# Self-study: building a nanobody against Cmr5

The target is the CRISPR type III-B/RAMP module-associated protein Cmr5.

Target sequence, numbered sequentially from its first residue: MGNLEMMINNVAFKIVKEIENMKKEEKEWKKYKNEIEKALGVLSNDGVYAYWVYCKSKEIDKIFIEKIEPLMKYTKTTLNDGSYEEYFQKLSNDINDLLFFKEILERTLILARYHAKALGDD

Starting nanobody, also numbered sequentially along the chain shown: EVQLQESGGGLVQAGGSLRLSCAASGSISSFFLMGWYRQAPGKQREVVAVIWRGGVTNYVDSVKGRFTISRDNAKNTVYLQMNSLKPEDTAVYYCNVKRDPRLENSEWGKGTLVTVSS

Modelled complex:
């Protein structure tokens, strides 16, 4: 069943679509496009909780946390009342769930980075 | 290619300690995720502990407070200090490292047997 693979593709497209919408309306879109690579680097180097903290600190969570919410449904960890901090704290205490989420999030960001190249810098 | 060699396994009584070593044939400073996994007879391989390149560690609940993962980049070695061992810790322990998040290429060691007698 390719249900998870389809979700990864859909989330990657949604991330890029949101950045594309920013391009049409504001010049800030380059910040978010560049953050795909930086956020992926934090994820790979320091793990999922560090990714959460990074996204909050850079105020990019409306795309890099909120738009990846569908991936959270594939973990055993439950998102309660939209509390992302609680979600990532609980996830980090379940190593199997954590490593699974890291893998699917990495795949999503890699695919988003690939698709974001189409936005260009001309 | 990096070759991984585990050592430090053996037979130990419950409550005892062992330190596993995973020596790499090349630099480990380029690996993003390094870890210890174990496989008990008749069971699937499970993650025990991981250490991220940035130094963050994570453990399976059953070993928290008893096991400590660490690394020495100068010696290209990853360690697992195992204290307060229990019979249910009996398994073959494997070292695993991952270099590139874009590739699923990971390197596995050949394993070292840990037997904990009651």
């Amino acid at each position: 069943m390719g249900n998870l693979e389809m979700m990864i593709n859909n989330v990657a497209f949604k991330i890029v679509k949101e950045i594309e919408n920013m391009k049409k309306e504001e010049k800030e879109w380059k910040k978010y496009k560049n953050e795909i690579e930086k956020a992926l680097g934090v994820l790979s180097n320091d793990g999922v909780y560090a990714y959460w903290v990074y996204c909050k600190s850079k105020e990019i969570d409306k795309i890099f946390i909120e738009k990846i919410e569908p991936l959270m449904k594939y973990t055993k960890t439950t998102l309660n009342d939209g509390s992302y901090e609680e979600y990532f704290q609980k996830l980090s205490n379940d190593i199997n769930d954590l490593l699974f989420f890291k893998e699917i999030l990495e795949r999503t960001l890699i695919l988003a980075r690939y698709h974001a190249k189409a936005l260009g810098d001309d | 290619e990096v070759q991984l060699q585990e050592s430090g396994g053996g037979l130990v009584q419950a409550g005892g300690s062992l330190r596993l070593s995973c020596a790499a044939s090349g630099s480990i400073s380029s690996f993003f995720l390094m870890g210890w996994y174990r496989q008990a007879p008749g069971k699937q391989r499970e993650v025990v502990a991981v250490i991220w390149r940035g130094g963050v560690t994570n453990y399976v609940d059953s070993v928290k407070g008893r096991f400590t993962i660490s690394r020495d980049n100068a010696k290209n070695t990853v360690y697992l200090q195992m204290n307060s061992l229990k019979p249910e810790d009996t398994a073959v322990y494997y070292c695993n490292v991952k270099r590139d998040p874009r590739l699923e290429n990971s390197e596995w060691g050949k394993g070292t047997l840990v037997t904990v007698s009651s």

Every structure and every binding outcome below is computed; none has been measured.

## 1. Trp52→Gln

Q: Is complex formation with the target predicted to be favoured or disfavoured by Trp52→Gln, in the binder's CDR2?

A: Disfavoured, strongly, in the prediction. In the baseline, Trp52 lies against the target's Asp46, Gly47, Leu99 and Lys102. With Gln52 the model no longer settles on a reliable docked arrangement. A likely reason is that Gln lacks the broad aromatic surface that Trp offers to this mixed patch. The starting design remains the baseline.

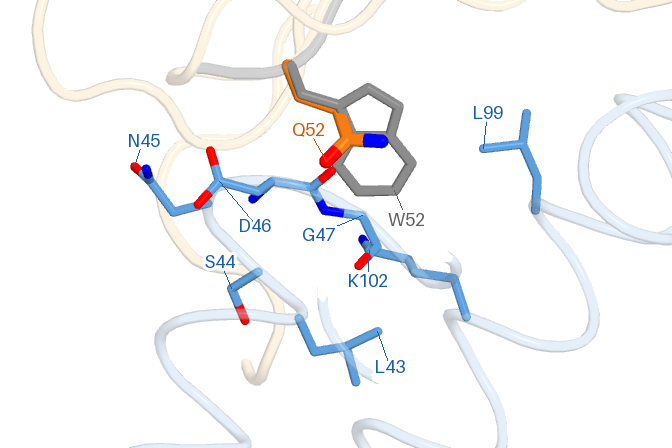
Trp52→Gln laid onto the baseline's pose, with the old side chain gray, the new one orange and target residues including Asp46, Gly47, Leu99 and Lys102 blue. These views use one predicted model apiece and draw its polar contacts as dashes; a bond that most other predictions lack is treated as absent in the text.

## 2. Lys98→Arg

Q: Is predicted binding better after Lys98→Arg, in the binder's CDR3, or not?

A: Not. It's much worse, according to the prediction. Lys98 makes only marginal contact with the target's Lys102 and Glu103, yet the Arg98 variant has no dependable docked pose. The mutation keeps the positive charge, so charge alone doesn't account for the drop, and the contacts don't explain it. The baseline is unchanged.

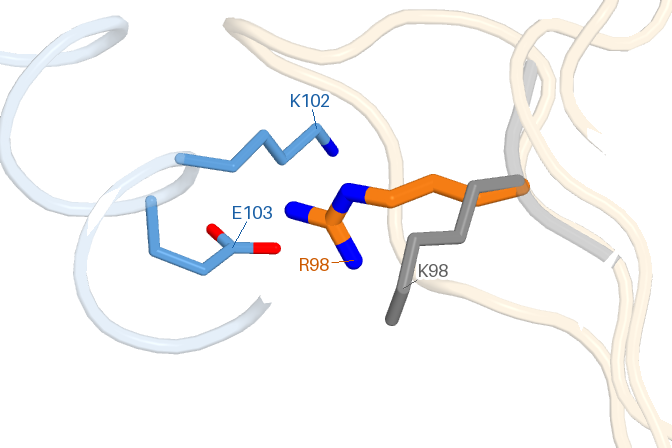
Lys98→Arg laid onto the baseline's pose, near target residues Lys102 and Glu103.

## 3. Trp52→Tyr with Pro101→Asp

Q: Do Trp52→Tyr in CDR2 and Pro101→Asp in CDR3, made together, reduce the binder's predicted affinity for the target?

A: Yes, predicted affinity seems to decrease, and by a large margin. Trp52 starts out against the target's Asp46, Gly47, Leu99 and Lys102, while Pro101 rests on its Glu106. The double variant gives no trustworthy interface. Asp101 would bring negative charge towards Glu106, which may hurt, but the pair can't show which mutation matters. Neither is kept.

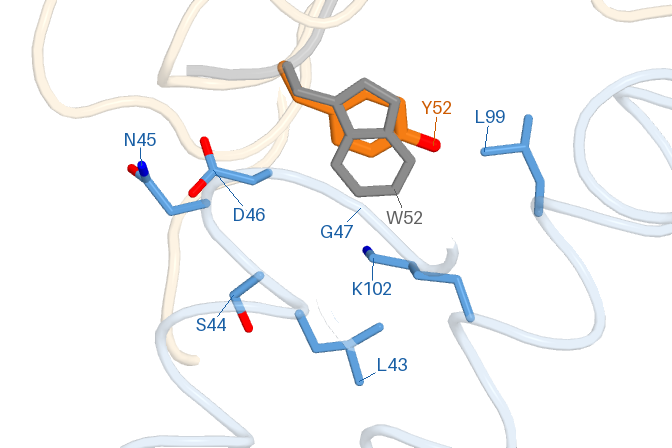
Trp52→Tyr, from the double variant, laid onto the baseline's pose beside target residues including Asp46, Gly47, Leu99 and Lys102.

## 4. Leu33→Val with Gly54→Phe

Q: Is complex formation predicted to be favoured or disfavoured by Leu33→Val in CDR1 plus Gly54→Phe in CDR2?

A: Disfavoured, and the predicted loss is large. Leu33 only grazes the target's Leu99 and Lys102. Gly54 does more: its backbone hydrogen-bonds to the backbone of the target's Asn45. In the variant, neither position has a confidently placed partner. The bulk of Phe54 may be hard to fit where Gly has no side chain at all, though the two effects aren't separated. The baseline stays.

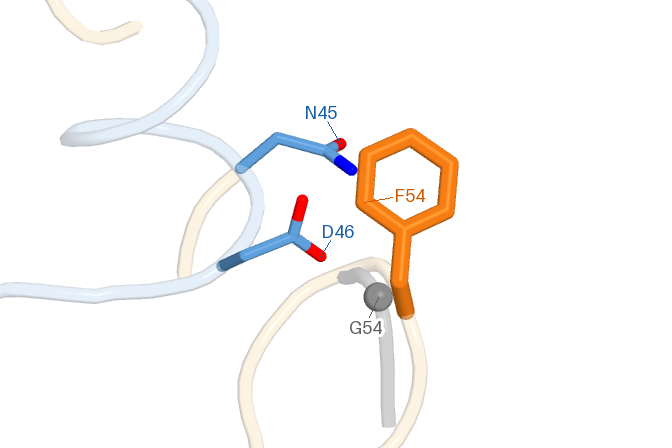
Gly54→Phe, from the double variant, laid onto the baseline's pose near target residues Asn45 and Asp46.

## 5. Phe32→Ser

Q: Is predicted binding better after Phe32→Ser, in the binder's CDR1, or not?

A: Better, yes, in the prediction. Phe32 sits on the target's Ser44. Ser32 keeps that contact and adds a hydrogen bond to the target's Asn45. Nearby, Trp52 now also reaches Ser44 and Asn45, while Val50 gives up Leu99. A small polar side chain probably suits these polar neighbours better than a large greasy one. Ser32 is carried forward in the new baseline.

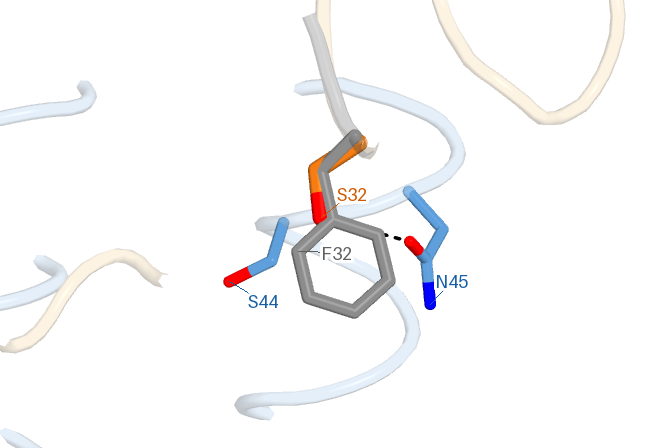
Phe32→Ser beside target residues Ser44 and Asn45.

## 6. Trp52→Tyr with Pro101→Gly

Q: Do Trp52→Tyr in CDR2 and Pro101→Gly in CDR3, added to the Ser32 baseline, reduce the binder's predicted affinity?

A: No, predicted affinity seems to increase. Tyr52 keeps the target's Asn45, Asp46, Gly47 and Lys102 but leaves Ser44 and Leu99, and Gly101 barely meets Glu106 where Pro101 rested on both Ser44 and Glu106. Elsewhere, Val50 regains Leu99 and Arg53 gains a hydrogen bond to Asn45. Against that, Ser32 loses its hydrogen bond to Asn45, and Asn58 and Lys64 lose theirs to the backbones of Ser92 and Asn93. This mixed tally doesn't clearly explain the gain, nor does it divide the credit. Tyr52 and Gly101 both join the baseline.

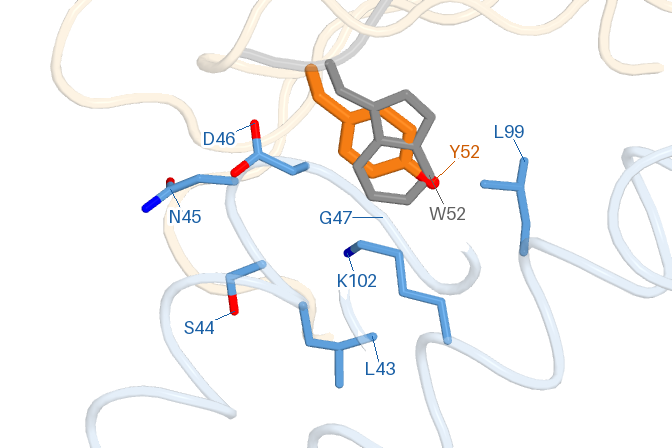
Trp52→Tyr, from the double variant, beside target residues including Asn45, Asp46, Gly47 and Lys102.

## 7. Tyr52→Asn with Asn58→Lys

Q: Is complex formation predicted to be favoured or disfavoured by Tyr52→Asn and Asn58→Lys, both in CDR2?

A: Disfavoured, by a wide predicted margin. Tyr52 covers the target's Asn45, Asp46, Gly47 and Lys102, and Asn58 touches its Ile95. After the change the model can't place the binder with confidence. Asn52 is smaller and not aromatic, and Lys58 brings a charge towards a greasy residue; either could contribute, and the variant doesn't say which. The baseline holds.

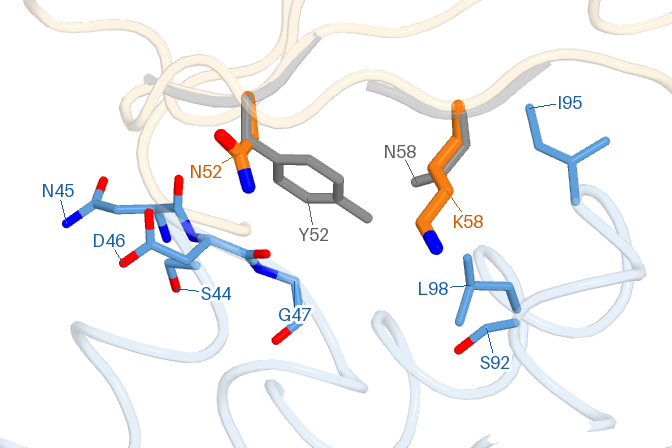
Tyr52→Asn and Asn58→Lys laid onto the baseline's pose, near target residues including Asn45, Asp46, Gly47 and Ile95.

## 8. Val50→Tyr

Q: Is predicted binding better after Val50→Tyr, in the binder's CDR2, or not?

A: Not. It's far worse in the prediction. Val50 nestles against the target's Ile95 and Leu99, a greasy pairing. Tyr50 leaves the model without a convincing pose. The likeliest reason is size: Tyr is much bulkier than Val and may not fit in the same space. Val50 stays in the baseline.

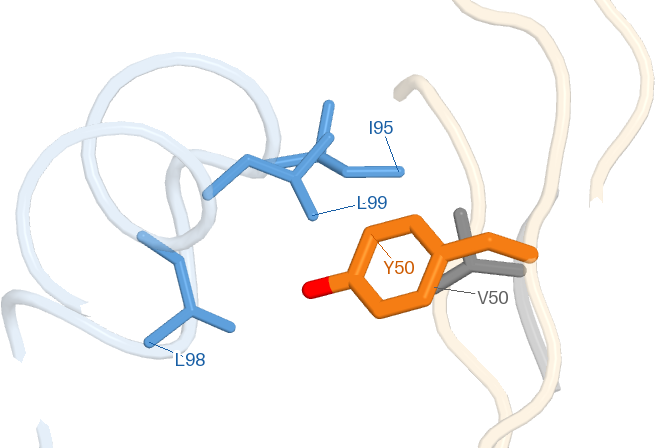
Val50→Tyr beside target residues Ile95, Leu98 and Leu99.

## 9. Ser32→Trp with Tyr59→Arg

Q: Do Ser32→Trp in CDR1 and Tyr59→Arg in CDR2 together reduce the binder's predicted affinity?

A: Yes, predicted affinity seems to decrease greatly. Ser32 sits on the target's Ser44, and Tyr59 just brushes its Ile95. With both mutations, no firm interface is predicted. Trp32 puts a large aromatic group back where a small polar one did better than Phe, which may be part of the trouble, but Arg59 changes at the same time. The baseline is kept.

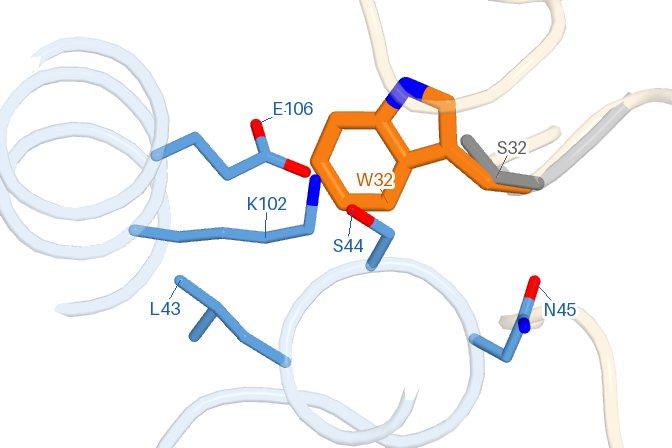
Ser32→Trp, from the double variant, laid onto the baseline's pose near target residues including Ser44, Asn45 and Lys102.

## 10. Tyr52→Leu with Val56→Phe

Q: Is complex formation predicted to be favoured or disfavoured by Tyr52→Leu and Val56→Phe, both in CDR2?

A: Disfavoured, heavily, in the prediction. The binder is modelled in a different place. Leu52 now meets the target's Ala50, Val53 and Tyr54 rather than Asn45, Asp46, Gly47 and Lys102, and Phe56, in place of a Val56 that scarcely reached Asp46, lies on Tyr54, Ser57 and Lys58. Two greasy side chains may draw the binder towards this other surface, though their shares can't be separated. The baseline doesn't change.

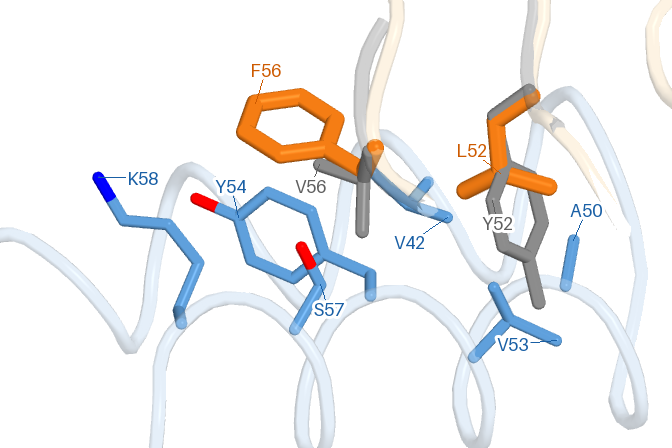
Tyr52→Leu and Val56→Phe in the new pose, with the old binder laid onto it and target residues including Ala50, Val53, Tyr54 and Lys58.

## 11. Ser32→Asp

Q: Is predicted binding better after Ser32→Asp, in the binder's CDR1, or not?

A: Not. It's predicted to be worse. Asp32 keeps the contact with the target's Ser44 and forms a salt bridge with Lys102, but it also lies close to Glu106, which carries the same negative charge. Tyr52 loses Asn45, and so does the backbone of Arg53, which had been hydrogen-bonded to the backbone there. Repulsion from Glu106 may offset the new salt bridge. Ser32 remains.

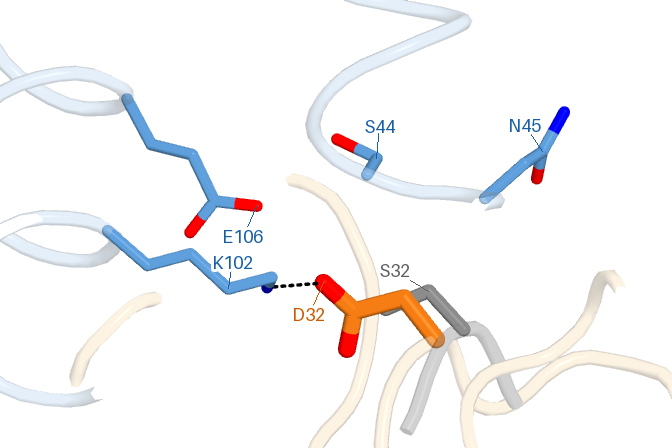
Ser32→Asp beside target residues Ser44, Asn45, Lys102 and Glu106.

## 12. Tyr59→Arg with Gly101→Phe

Q: Do Tyr59→Arg in CDR2 and Gly101→Phe in CDR3 reduce the binder's predicted affinity?

A: Yes, predicted affinity seems to decrease sharply. Arg59 brushes the target's Ile95 much as Tyr59 does. Phe101 gains a good deal, reaching Leu40, Ser44 and Ile110 where Gly101 hardly touches Glu106. These contacts don't explain the loss; they show that extra contact needn't mean better predicted binding. The baseline stands.

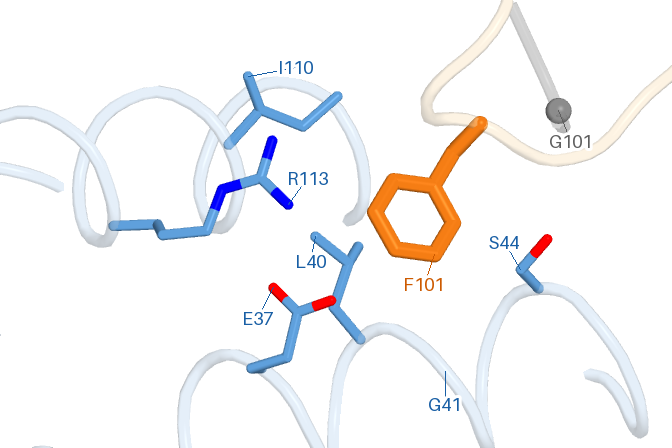
Gly101→Phe, from the double variant, with the old binder laid onto the new pose and target residues including Leu40, Ser44 and Ile110.

## 13. Ser32→Ala with Gly54→Leu

Q: Is complex formation predicted to be favoured or disfavoured by Ser32→Ala in CDR1 and Gly54→Leu in CDR2?

A: Disfavoured, with a large predicted drop. Ser32 rests on the target's Ser44, and the backbone of Gly54 bonds to that of Asn45. The variant yields no pose worth trusting. Ala32 removes a polar group and Leu54 adds bulk, so either may matter, and this pair can't tell them apart. Both positions revert to the baseline.

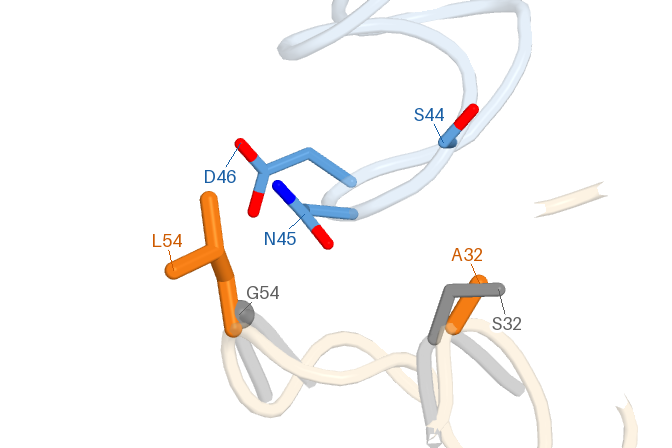
Ser32→Ala and Gly54→Leu laid onto the baseline's pose, near target residues Ser44, Asn45 and Asp46.

## 14. Arg53→Tyr

Q: Is predicted binding better after Arg53→Tyr, in the binder's CDR2, or not?

A: Not. It's much worse by prediction. Arg53 is devoted to the target's Asn45: it packs there, hydrogen-bonds to it, and also joins it backbone to backbone. With Tyr53 the docked arrangement becomes uncertain. Losing a long, charged side chain beside a polar residue may be the cause. Arg53 is retained.

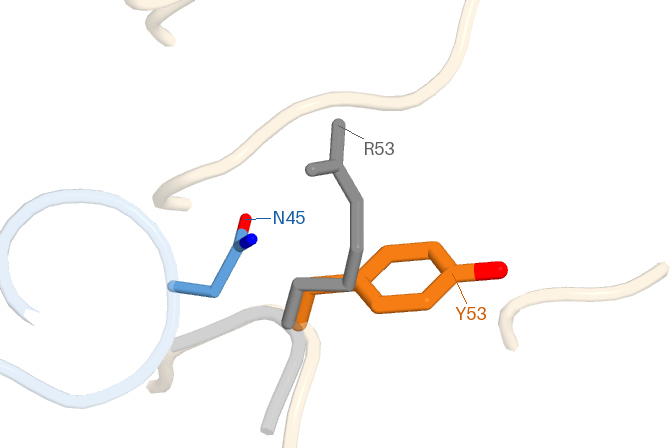
Arg53→Tyr laid onto the baseline's pose beside target residue Asn45.

## 15. Tyr52→Gly

Q: Does Tyr52→Gly, in the binder's CDR2, reduce its predicted affinity for the target?

A: Yes, predicted affinity seems to decrease, and greatly. Gly52 holds no lasting contact with the target, whereas Tyr52 covers Asn45, Asp46, Gly47 and Lys102. The pose shifts, Val50 leaves Ile95, and Arg53 loses its backbone bond to Asn45. The missing aromatic side chain is the probable reason, since nothing else is mutated. Tyr52 stays.

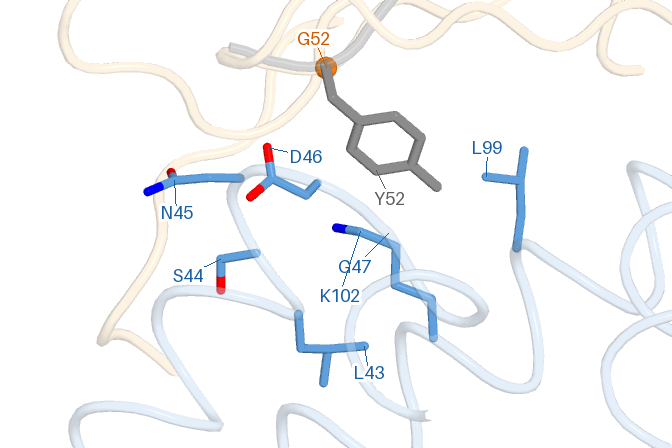
Tyr52→Gly beside target residues including Asn45, Asp46, Gly47 and Lys102.

## 16. Asp100→Asn

Q: Is complex formation predicted to be favoured or disfavoured by Asp100→Asn, in the binder's CDR3?

A: Neither; predicted formation is about the same. Asn100 settles against the target's Ser44, which Asp100 only skims, and Leu103 picks up Ile110. These additions bring no clear predicted benefit, and the contacts don't show why. The baseline keeps Asp100.

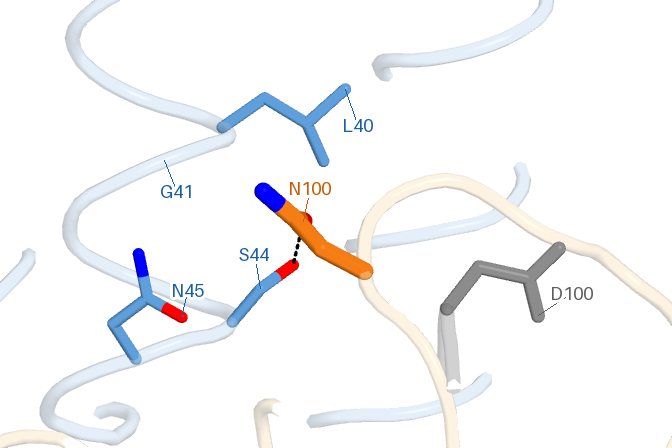
Asp100→Asn beside target residues Leu40, Gly41, Ser44 and Asn45.

## 17. Gly54→Val

Q: Is predicted binding better after Gly54→Val, in the binder's CDR2, or not?

A: Not. It's worse in the prediction. Val54 touches the target's Asp46, and Ser32 gains Asn45, but the backbone bond from position 54 to Asn45 is gone. Losing that bond probably outweighs the new contacts, one of which sets a greasy side chain against a charged residue. Gly54 is kept.

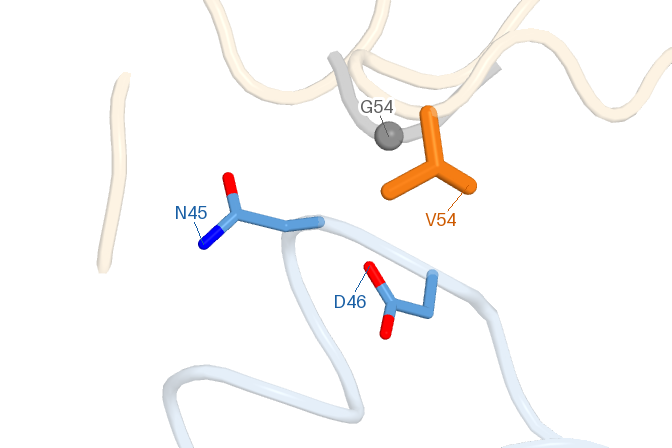
Gly54→Val beside target residues Asn45 and Asp46.

## The overall best

The best design is the baseline carrying Phe32→Ser, Trp52→Tyr and Pro101→Gly, and its predicted binding is far better than the start's.

Final nanobody sequence: EVQLQESGGGLVQAGGSLRLSCAASGSISSFSLMGWYRQAPGKQREVVAVIYRGGVTNYVDSVKGRFTISRDNAKNTVYLQMNSLKPEDTAVYYCNVKRDGRLENSEWGKGTLVTVSS

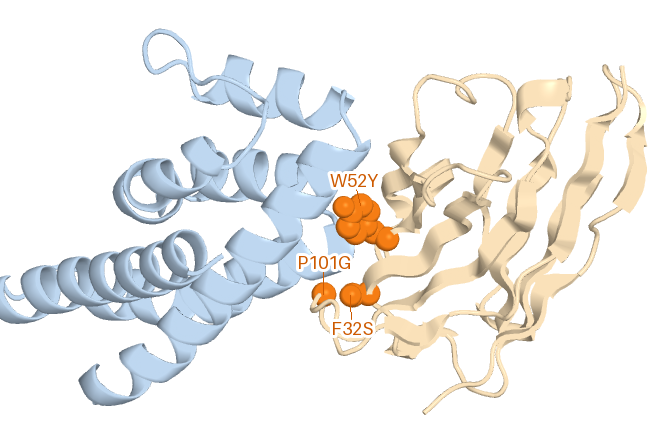
The whole final complex, with the target pale blue, the binder pale orange and the side chains that differ from the start as orange spheres.

## What this target wants from a binder

The predictions favor a CDR2 centred on the target's Asn45 to Gly47 turn and the neighbouring greasy surface of Ile95 and Leu99. Position 52 wants an aromatic side chain: Gly and Gln fail there alone, and Asn and Leu fail in pairs. Tyr succeeds beside Gly101 but not in the earlier pairing with Asp101, so its advantage over Trp is unproven.

Position 50 favors compact, greasy Val over Tyr. Position 53 favors Arg, which serves Asn45. Position 54 favors Gly: Val is worse alone, and the variants with Phe or Leu there also do badly, though each carries a second mutation.

At position 32, small, neutral and polar Ser is predicted to beat Phe and Asp; Trp and Ala are tested only in pairs. Near Glu106, added negative charge looks risky. In CDR3, Lys98 is best left alone, and in the final model it forms a salt bridge with the target's Glu103. Position 101 accepts Gly, while Asp and Phe appear only in failing pairs. Position 100 tolerates Asp or Asn. Above all, the predictions favor keeping the Asn45 contacts over simply adding new ones.